Interviewer: The target is a HAD family hydrolase from Thermoplasmata, possibly just one domain of it.

Target sequence: MNYIVEFEGTLADADGCFEKVFSEAFSQFGMPFEKERLKDYVSLPLDRLFSEYYTGCTCRFRDFMTMYIGLFDSHFGLITPMEENLSRVRELIRSGANVSVISGCYEMYVRRFLEKHGLSVQSVVSTDRTNGGIPDGTMLSMCLSDLHSEPGETVLISSDTRLKSIASEMGIRTD

Starting minibinder: SIEEKEIEVIREKMRVLYEIILIIVVKVMESEIGKKILDEAFDRLLEAKKQYDELEAEQERRKQ

The two are predicted to dock like this:
Amino acid sequence: MNYIVEFEGTLADADGCFEKVFSEAFSQFGMPFEKERLKDYVSLPLDRLFSEYYTGCTCRFRDFMTMYIGLFDSHFGLITPMEENLSRVRELIRSGANVSVISGCYEMYVRRFLEKHGLSVQSVVSTDRTNGGIPDGTMLSMCLSDLHSEPGETVLISSDTRLKSIASEMGIRTD
Amino acid sequence: SIEEKEIEVIREKMRVLYEIILIIVVKVMESEIGKKILDEAFDRLLEAKKQYDELEAEQERRKQ
């Protein structure tokens, strides 16, 4: 059995990191931060977020993205392992399962986390392999391709109801 | 198809450019050479993202 494992909300609790990063990024760029909208901020491709919320005339998206990357790197340590799921996935790998990790975080940080926690996976499919945004059907298809797996041979491990629904429509088994 | 292979090439290009940008921002940062490399990498990334969007839009039109 082959597995696709979501990073956020399954292997790692990234909520505190994202809250700090967006709060500080918005503050530095004079954008109004509303904590109750954090889920919306996280779900947008970064260029869409910038164009929607930045009202200044002098800053380029690349300046915002550069600052965002620096803030994310600074707060990466706030990302904590979700031990029960991490242990489960580690055991699946040890027993011979093939695993692809899917994430809205940049691949470099996902791989850094996996290395820190001793997970050796077949692939990582992150936002930097698409035009941004959170995991979607295109990214699930890329995971299947990387695993050389059919949907019916594949299980998605995720706490995200939206992603599970997409996976189910594609014939991927959900957990 | 040829279009699917073109999109895959662009995806790999974007992935590499993101990696370069992340490394420069985090580890190289303050030199004039570092800033020039960063600007070049952003120029290439933004062009690749534009090409990606155009190919996706073209695929969407053909499905209709």

Designer: All structures and binding effects discussed here are computed, and none has been measured.

Interviewer: The first step combines L38→A and D39→E on the binder's second helix. L38 grazes the target's T66, while D39 forms salt bridges with its R60 and R62 and a backbone hydrogen bond to R62. What happens?

Designer: Predicted affinity falls sharply, and the binder has no reliable placement. The longer glutamate may fit the arginines poorly, or alanine may weaken the binder's own packing. The two effects can't be separated.

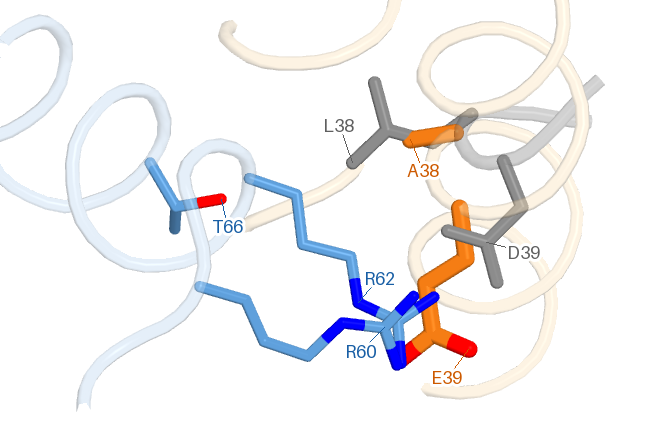
L38→A and D39→E near the target's R60, R62 and T66, with old side chains gray, new ones orange and target residues blue. These views use one predicted model apiece and draw its polar contacts as dashes; some don't hold up in repeat predictions, and the text doesn't count them.

Interviewer: On the first helix, R11 rests against the target's M142. What about R11→D?

Designer: The modelled interface deteriorates badly, leaving the binding position uncertain. Arginine's long stem can lie against a methionine, whereas aspartate is probably too short and polar for that.

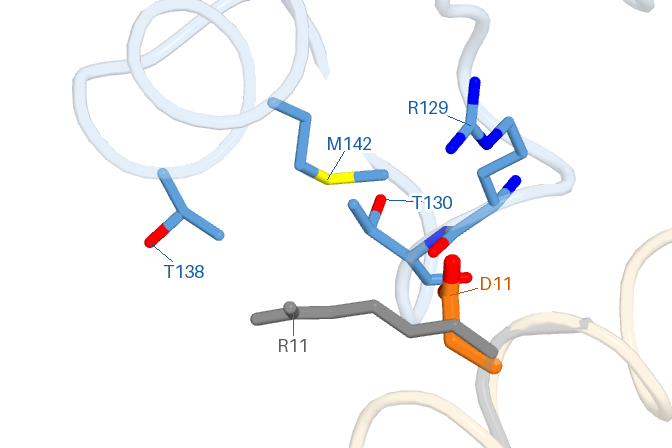
R11→D, overlaid on the starting pose, with the target's R129, T130, T138 and M142.

Interviewer: D53, on the second helix, hydrogen-bonds to N131 in a target loop. How does D53→P fare?

Designer: It is expected to hurt greatly, and no dependable complex emerges. Proline lacks the backbone NH that a helix needs, so it likely distorts this part of the binder.

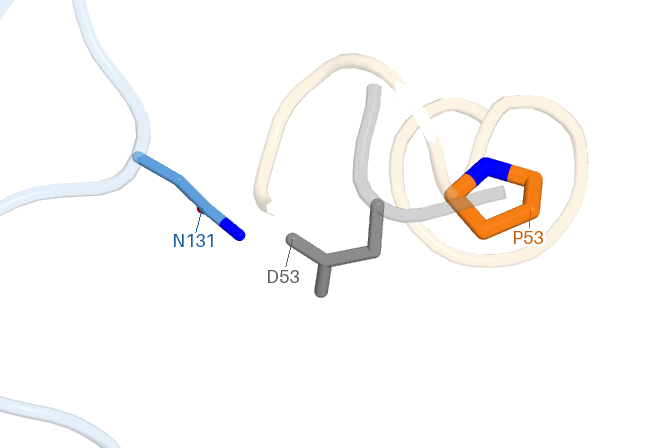
D53→P, overlaid on the starting pose, beside the target's N131.

Interviewer: Its neighbor Y52 leans on that same N131. And with Y52→Q?

Designer: The modelled interaction gets much weaker, with no clear docking position. Glutamine may be a poor substitute for the broad ring that covers the loop.

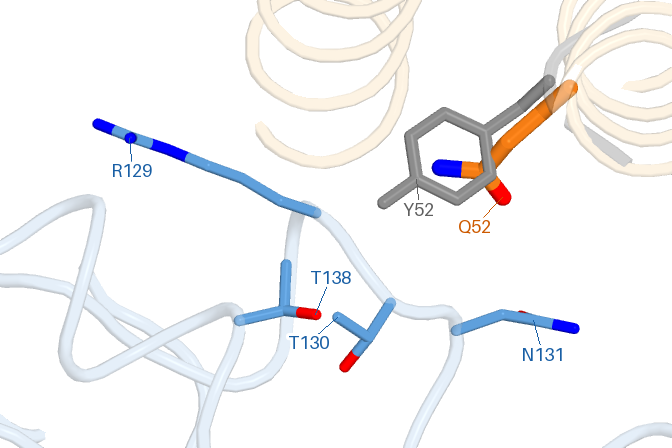
Y52→Q near the target's R129, T130, N131 and T138.

Interviewer: What does D39→N do, given that D39 pairs with the target's R60 and R62?

Designer: Predicted affinity is lower. Asparagine keeps the backbone hydrogen bond to R62 and makes another hydrogen bond to it, and the binder's M29 now touches the target's T66. But both salt bridges vanish. Since the shape hardly changes, the missing negative charge is the likely cause.

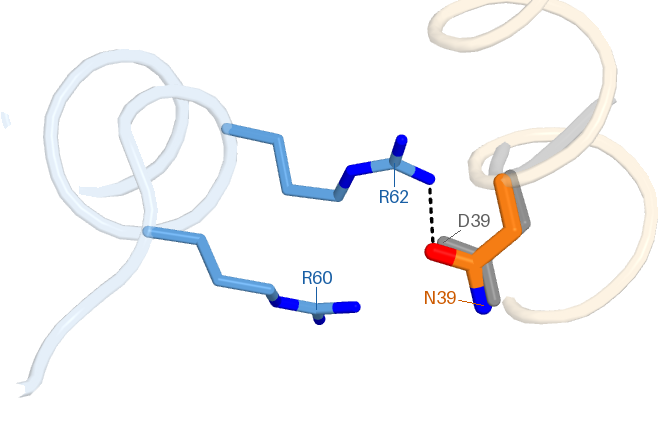
D39→N facing the target's R60 and R62.

Interviewer: V25, on the first helix, sits against the target's helical residues T66 and I69. What comes of V25→I?

Designer: Predicted affinity is essentially unchanged, so the starting design remains the current lead. Isoleucine meets the same two residues, and its extra carbon apparently finds nothing more to grip.

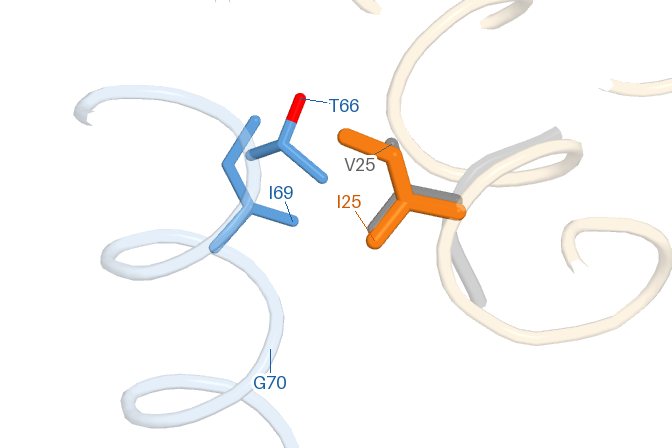
V25→I beside the target's T66, I69 and G70.

Interviewer: Next door, V26 touches the target's D73. What about V26→T?

Designer: The modelled interface improves, making this the current lead. Threonine still touches D73. It resembles valine in shape but carries a hydroxyl, which may suit a charged neighbor better, though no hydrogen bond appears. Elsewhere, the binder's K49 gains a salt bridge with the target's D47 and D39 loses its bridge to R60, so the cause isn't clear-cut.

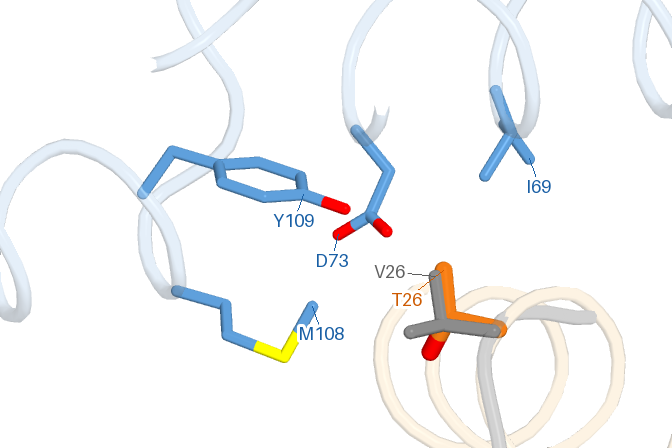
V26→T with the target's I69, D73, M108 and Y109.

Interviewer: Now take L22→P with F42→N. On the first helix, L22 nestles among the target's I69, Y106 and M108. On the second, F42 lies against its R62 and M65.

Designer: Predicted affinity falls steeply, and the complex can't be placed with confidence. Proline could kink the first helix, while asparagine replaces a large nonpolar ring with a small polar group. Either might be enough.

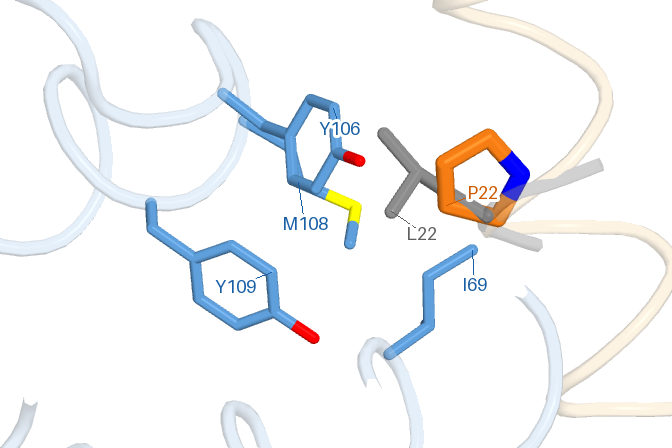
L22→P, overlaid on the lead's pose, among the target's I69, Y106, M108 and Y109.

Interviewer: How about M14→R with L22→I? M14 contacts the target's T130, and L22 occupies that patch of I69, Y106 and M108.

Designer: The pair is expected to hurt badly, and it yields no trustworthy pose. Arginine would bring a positive charge near the loop following the target's R129, while isoleucine changes the branching at the patch. This step alone can't assign blame.

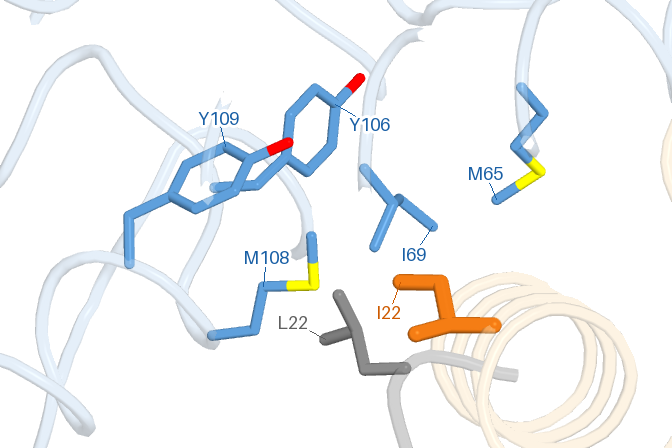
L22→I near the target's M65, I69, Y106, M108 and Y109.

Interviewer: Y18, on the first helix, touches the target's M65, Y106 and D128, and F42 touches R62 and M65. What follows from Y18→S with F42→W?

Designer: The modelled interaction gets weaker. Serine reaches only D128. Tryptophan keeps both of phenylalanine's partners and adds a hydrogen bond to the target's T66, while the binder's L22 shifts from I69 toward Y109. Losing the ring at 18 may outweigh the new bond, though tryptophan's bulk could also contribute.

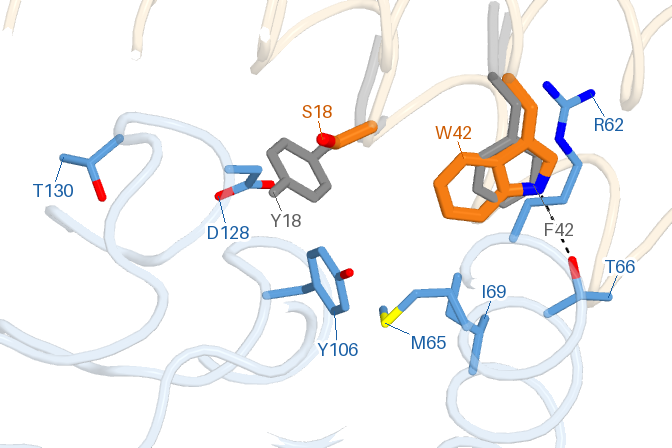
Y18→S and F42→W with the target's R62, M65, T66, Y106 and D128.

Interviewer: Suppose L22→I is paired with L46→F. L22 meets the target's I69, Y106 and M108, and L46, on the second helix, meets its F61.

Designer: Predicted affinity rises, and both swaps join T26 in the current lead. I22 adds Y109 to its partners, and F46 covers R62 as well as F61. The binder's I23 also reaches M108, and D39 regains its bridge to R60, while K49 loses its bridge to D47. Fuller nonpolar packing is a plausible reason, but neither swap can take sole credit. Since I22 is tolerated here, M14→R becomes the likelier culprit in the earlier pair.

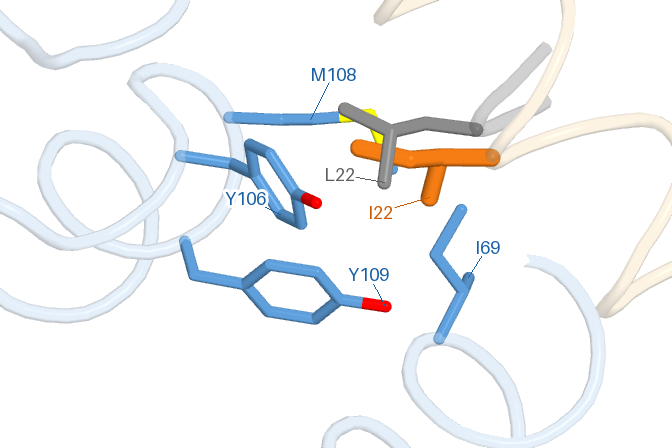
L22→I among the target's I69, Y106, M108 and Y109.

Interviewer: What about K49→S with D53→Q? Both second-helix residues hydrogen-bond to the target's N131, and K49 also lies against it and makes a backbone hydrogen bond.

Designer: Predicted affinity is far lower, with no settled binding position. Serine probably can't reach the loop as lysine does, but glutamine's share of the loss is unknown.

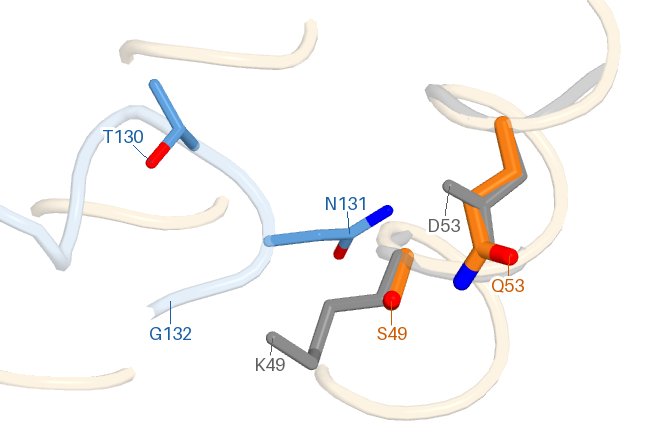
K49→S and D53→Q, overlaid on the lead's pose, near the target's T130, N131 and G132.

Interviewer: In the current lead, R11 contacts the target's R129 and M142, and T26 contacts D73. How do R11→Y and T26→K fare together?

Designer: The modelled interface deteriorates severely. Tyrosine keeps M142 but loses R129. Lysine forms a salt bridge with D73, yet also comes close to the target's positively charged R112. That repulsion or the lost contact could be responsible, so a new salt bridge is no guarantee of a gain.

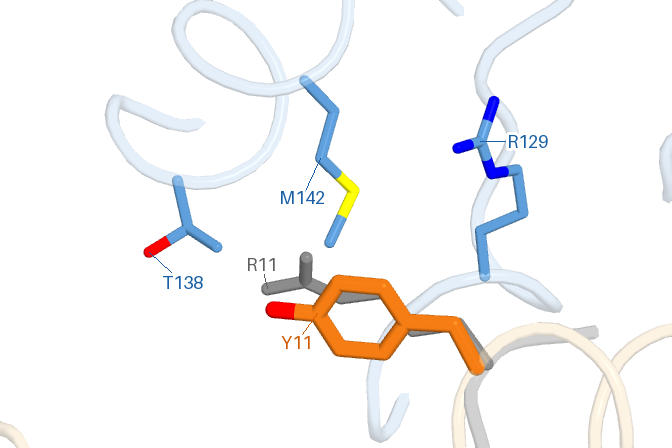
R11→Y beside the target's R129, T138 and M142.

Interviewer: And Y18→H alone, where tyrosine touches the target's M65, Y106 and D128?

Designer: This swap is expected to help, and it is carried into the current lead. Histidine gives up M65, stays against Y106 and D128, and adds a hydrogen bond to the backbone of D128. It seems to supply a well-placed polar group while keeping the ring contact that serine lacked.

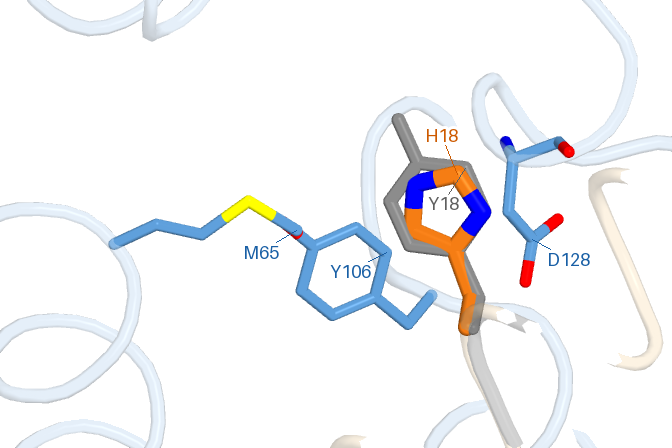
Y18→H with the target's M65, Y106 and D128.

Interviewer: Consider R15→N with I22→F. R15, on the first helix, touches the target's E107 and R129, despite sharing the latter's charge, and its backbone hydrogen-bonds to that of D128. I22 contacts I69, Y106, M108 and Y109.

Designer: Predicted affinity falls a long way. Phenylalanine keeps the same partners, but asparagine retains only R129. The binder also loses E12's salt bridge to R129, M14's contact with it, and K49's backbone bond to N131. Its hold along that stretch appears to loosen, whether from the shorter residue at 15 or the bulkier one at 22.

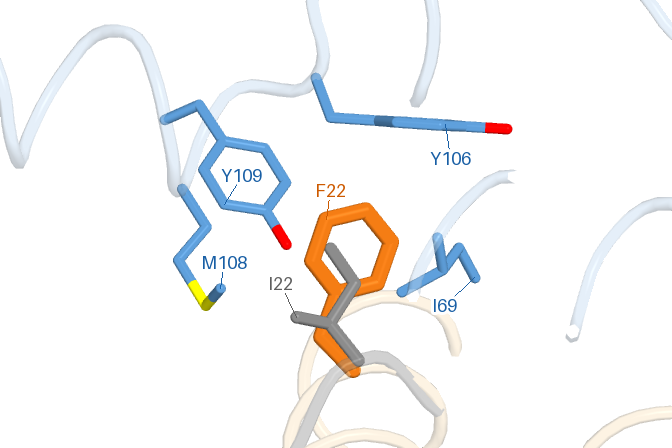
I22→F among the target's I69, Y106, M108 and Y109.

Interviewer: What does D53→R do, given aspartate's hydrogen bond to the target's N131?

Designer: The modelled interaction stays about as strong, and the current lead stands. Arginine rests against N131 without that bond, while the binder's K49 leaves N131 and hydrogen-bonds to the backbone of T130. The loop seems to accept either arrangement, which suggests that proline's problem here was the helix backbone.

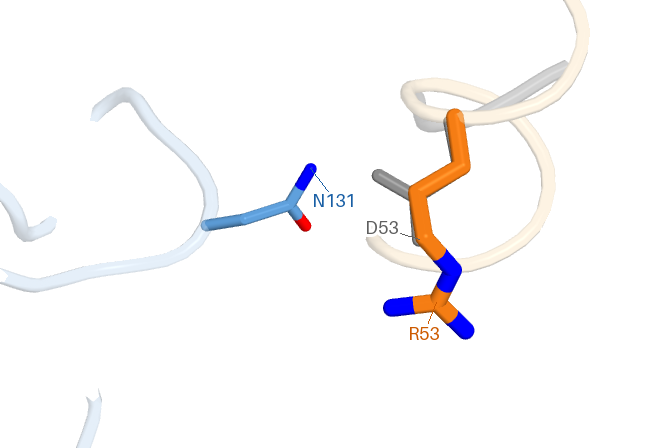
D53→R beside the target's N131.

Interviewer: And R44→M together with D53→R? R44, on the second helix, has no consistent target contact, while D53 bonds to N131.

Designer: Predicted affinity holds roughly level, so neither swap is kept. Methionine makes no consistent contact either, and R53 and K49 rearrange as before. Position 44 appears to matter little.

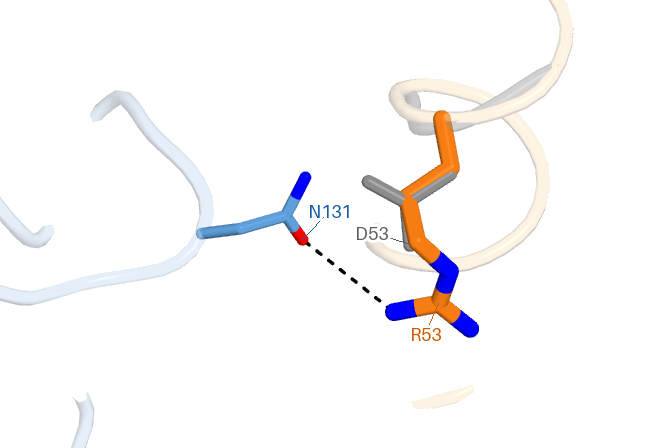
D53→R, from the variant also carrying R44→M, next to the target's N131.

Interviewer: Which design comes out best overall?

Designer: The one carrying Y18→H, L22→I, V26→T and L46→F. Its modelled interface is confident, and its predicted affinity is far higher than at the start.

Final sequence: SIEEKEIEVIREKMRVLHEIIIIIVTKVMESEIGKKILDEAFDRLFEAKKQYDELEAEQERRKQ

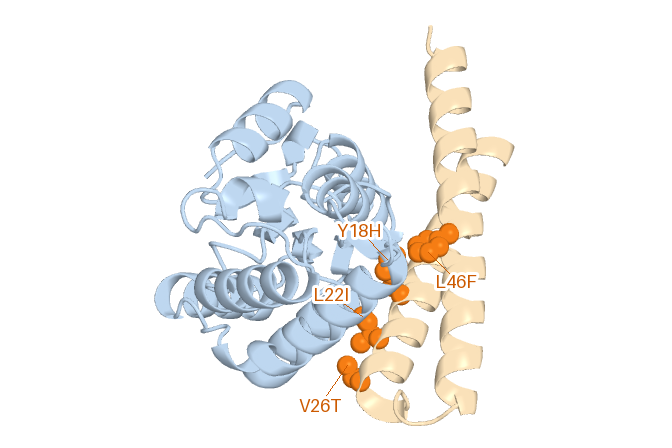
The whole final complex, with the target pale blue, the binder pale orange and side chains that differ from the start as orange spheres.

Interviewer: So what does this target want from a binder?

Designer: On the binder's first helix, the predictions favor a branched nonpolar residue at 22 against the target's I69, Y106, M108 and Y109, with valine or isoleucine at 25. They favor a small polar threonine at 26 by D73, and at 18 a ring that can hydrogen-bond to D128's backbone. The long side chains of R11, M14 and R15 are best kept along the target's R129, T130 and M142, with E12 pairing with R129.

On the second helix, they favor D39 and D43 as negative partners for the target's arginines, chiefly R62, and phenylalanines at 42 and 46 over F61, R62 and M65. Y52 is worth keeping at the N131 loop, and probably K49 too, while 44 and 53 allow some freedom.

They argue against prolines within the helices, removing the charge at 39, and short or polar replacements such as aspartate at 11 and glutamine at 52. Positive charge at 14 or 26 is also suspect, though that evidence comes only from paired swaps.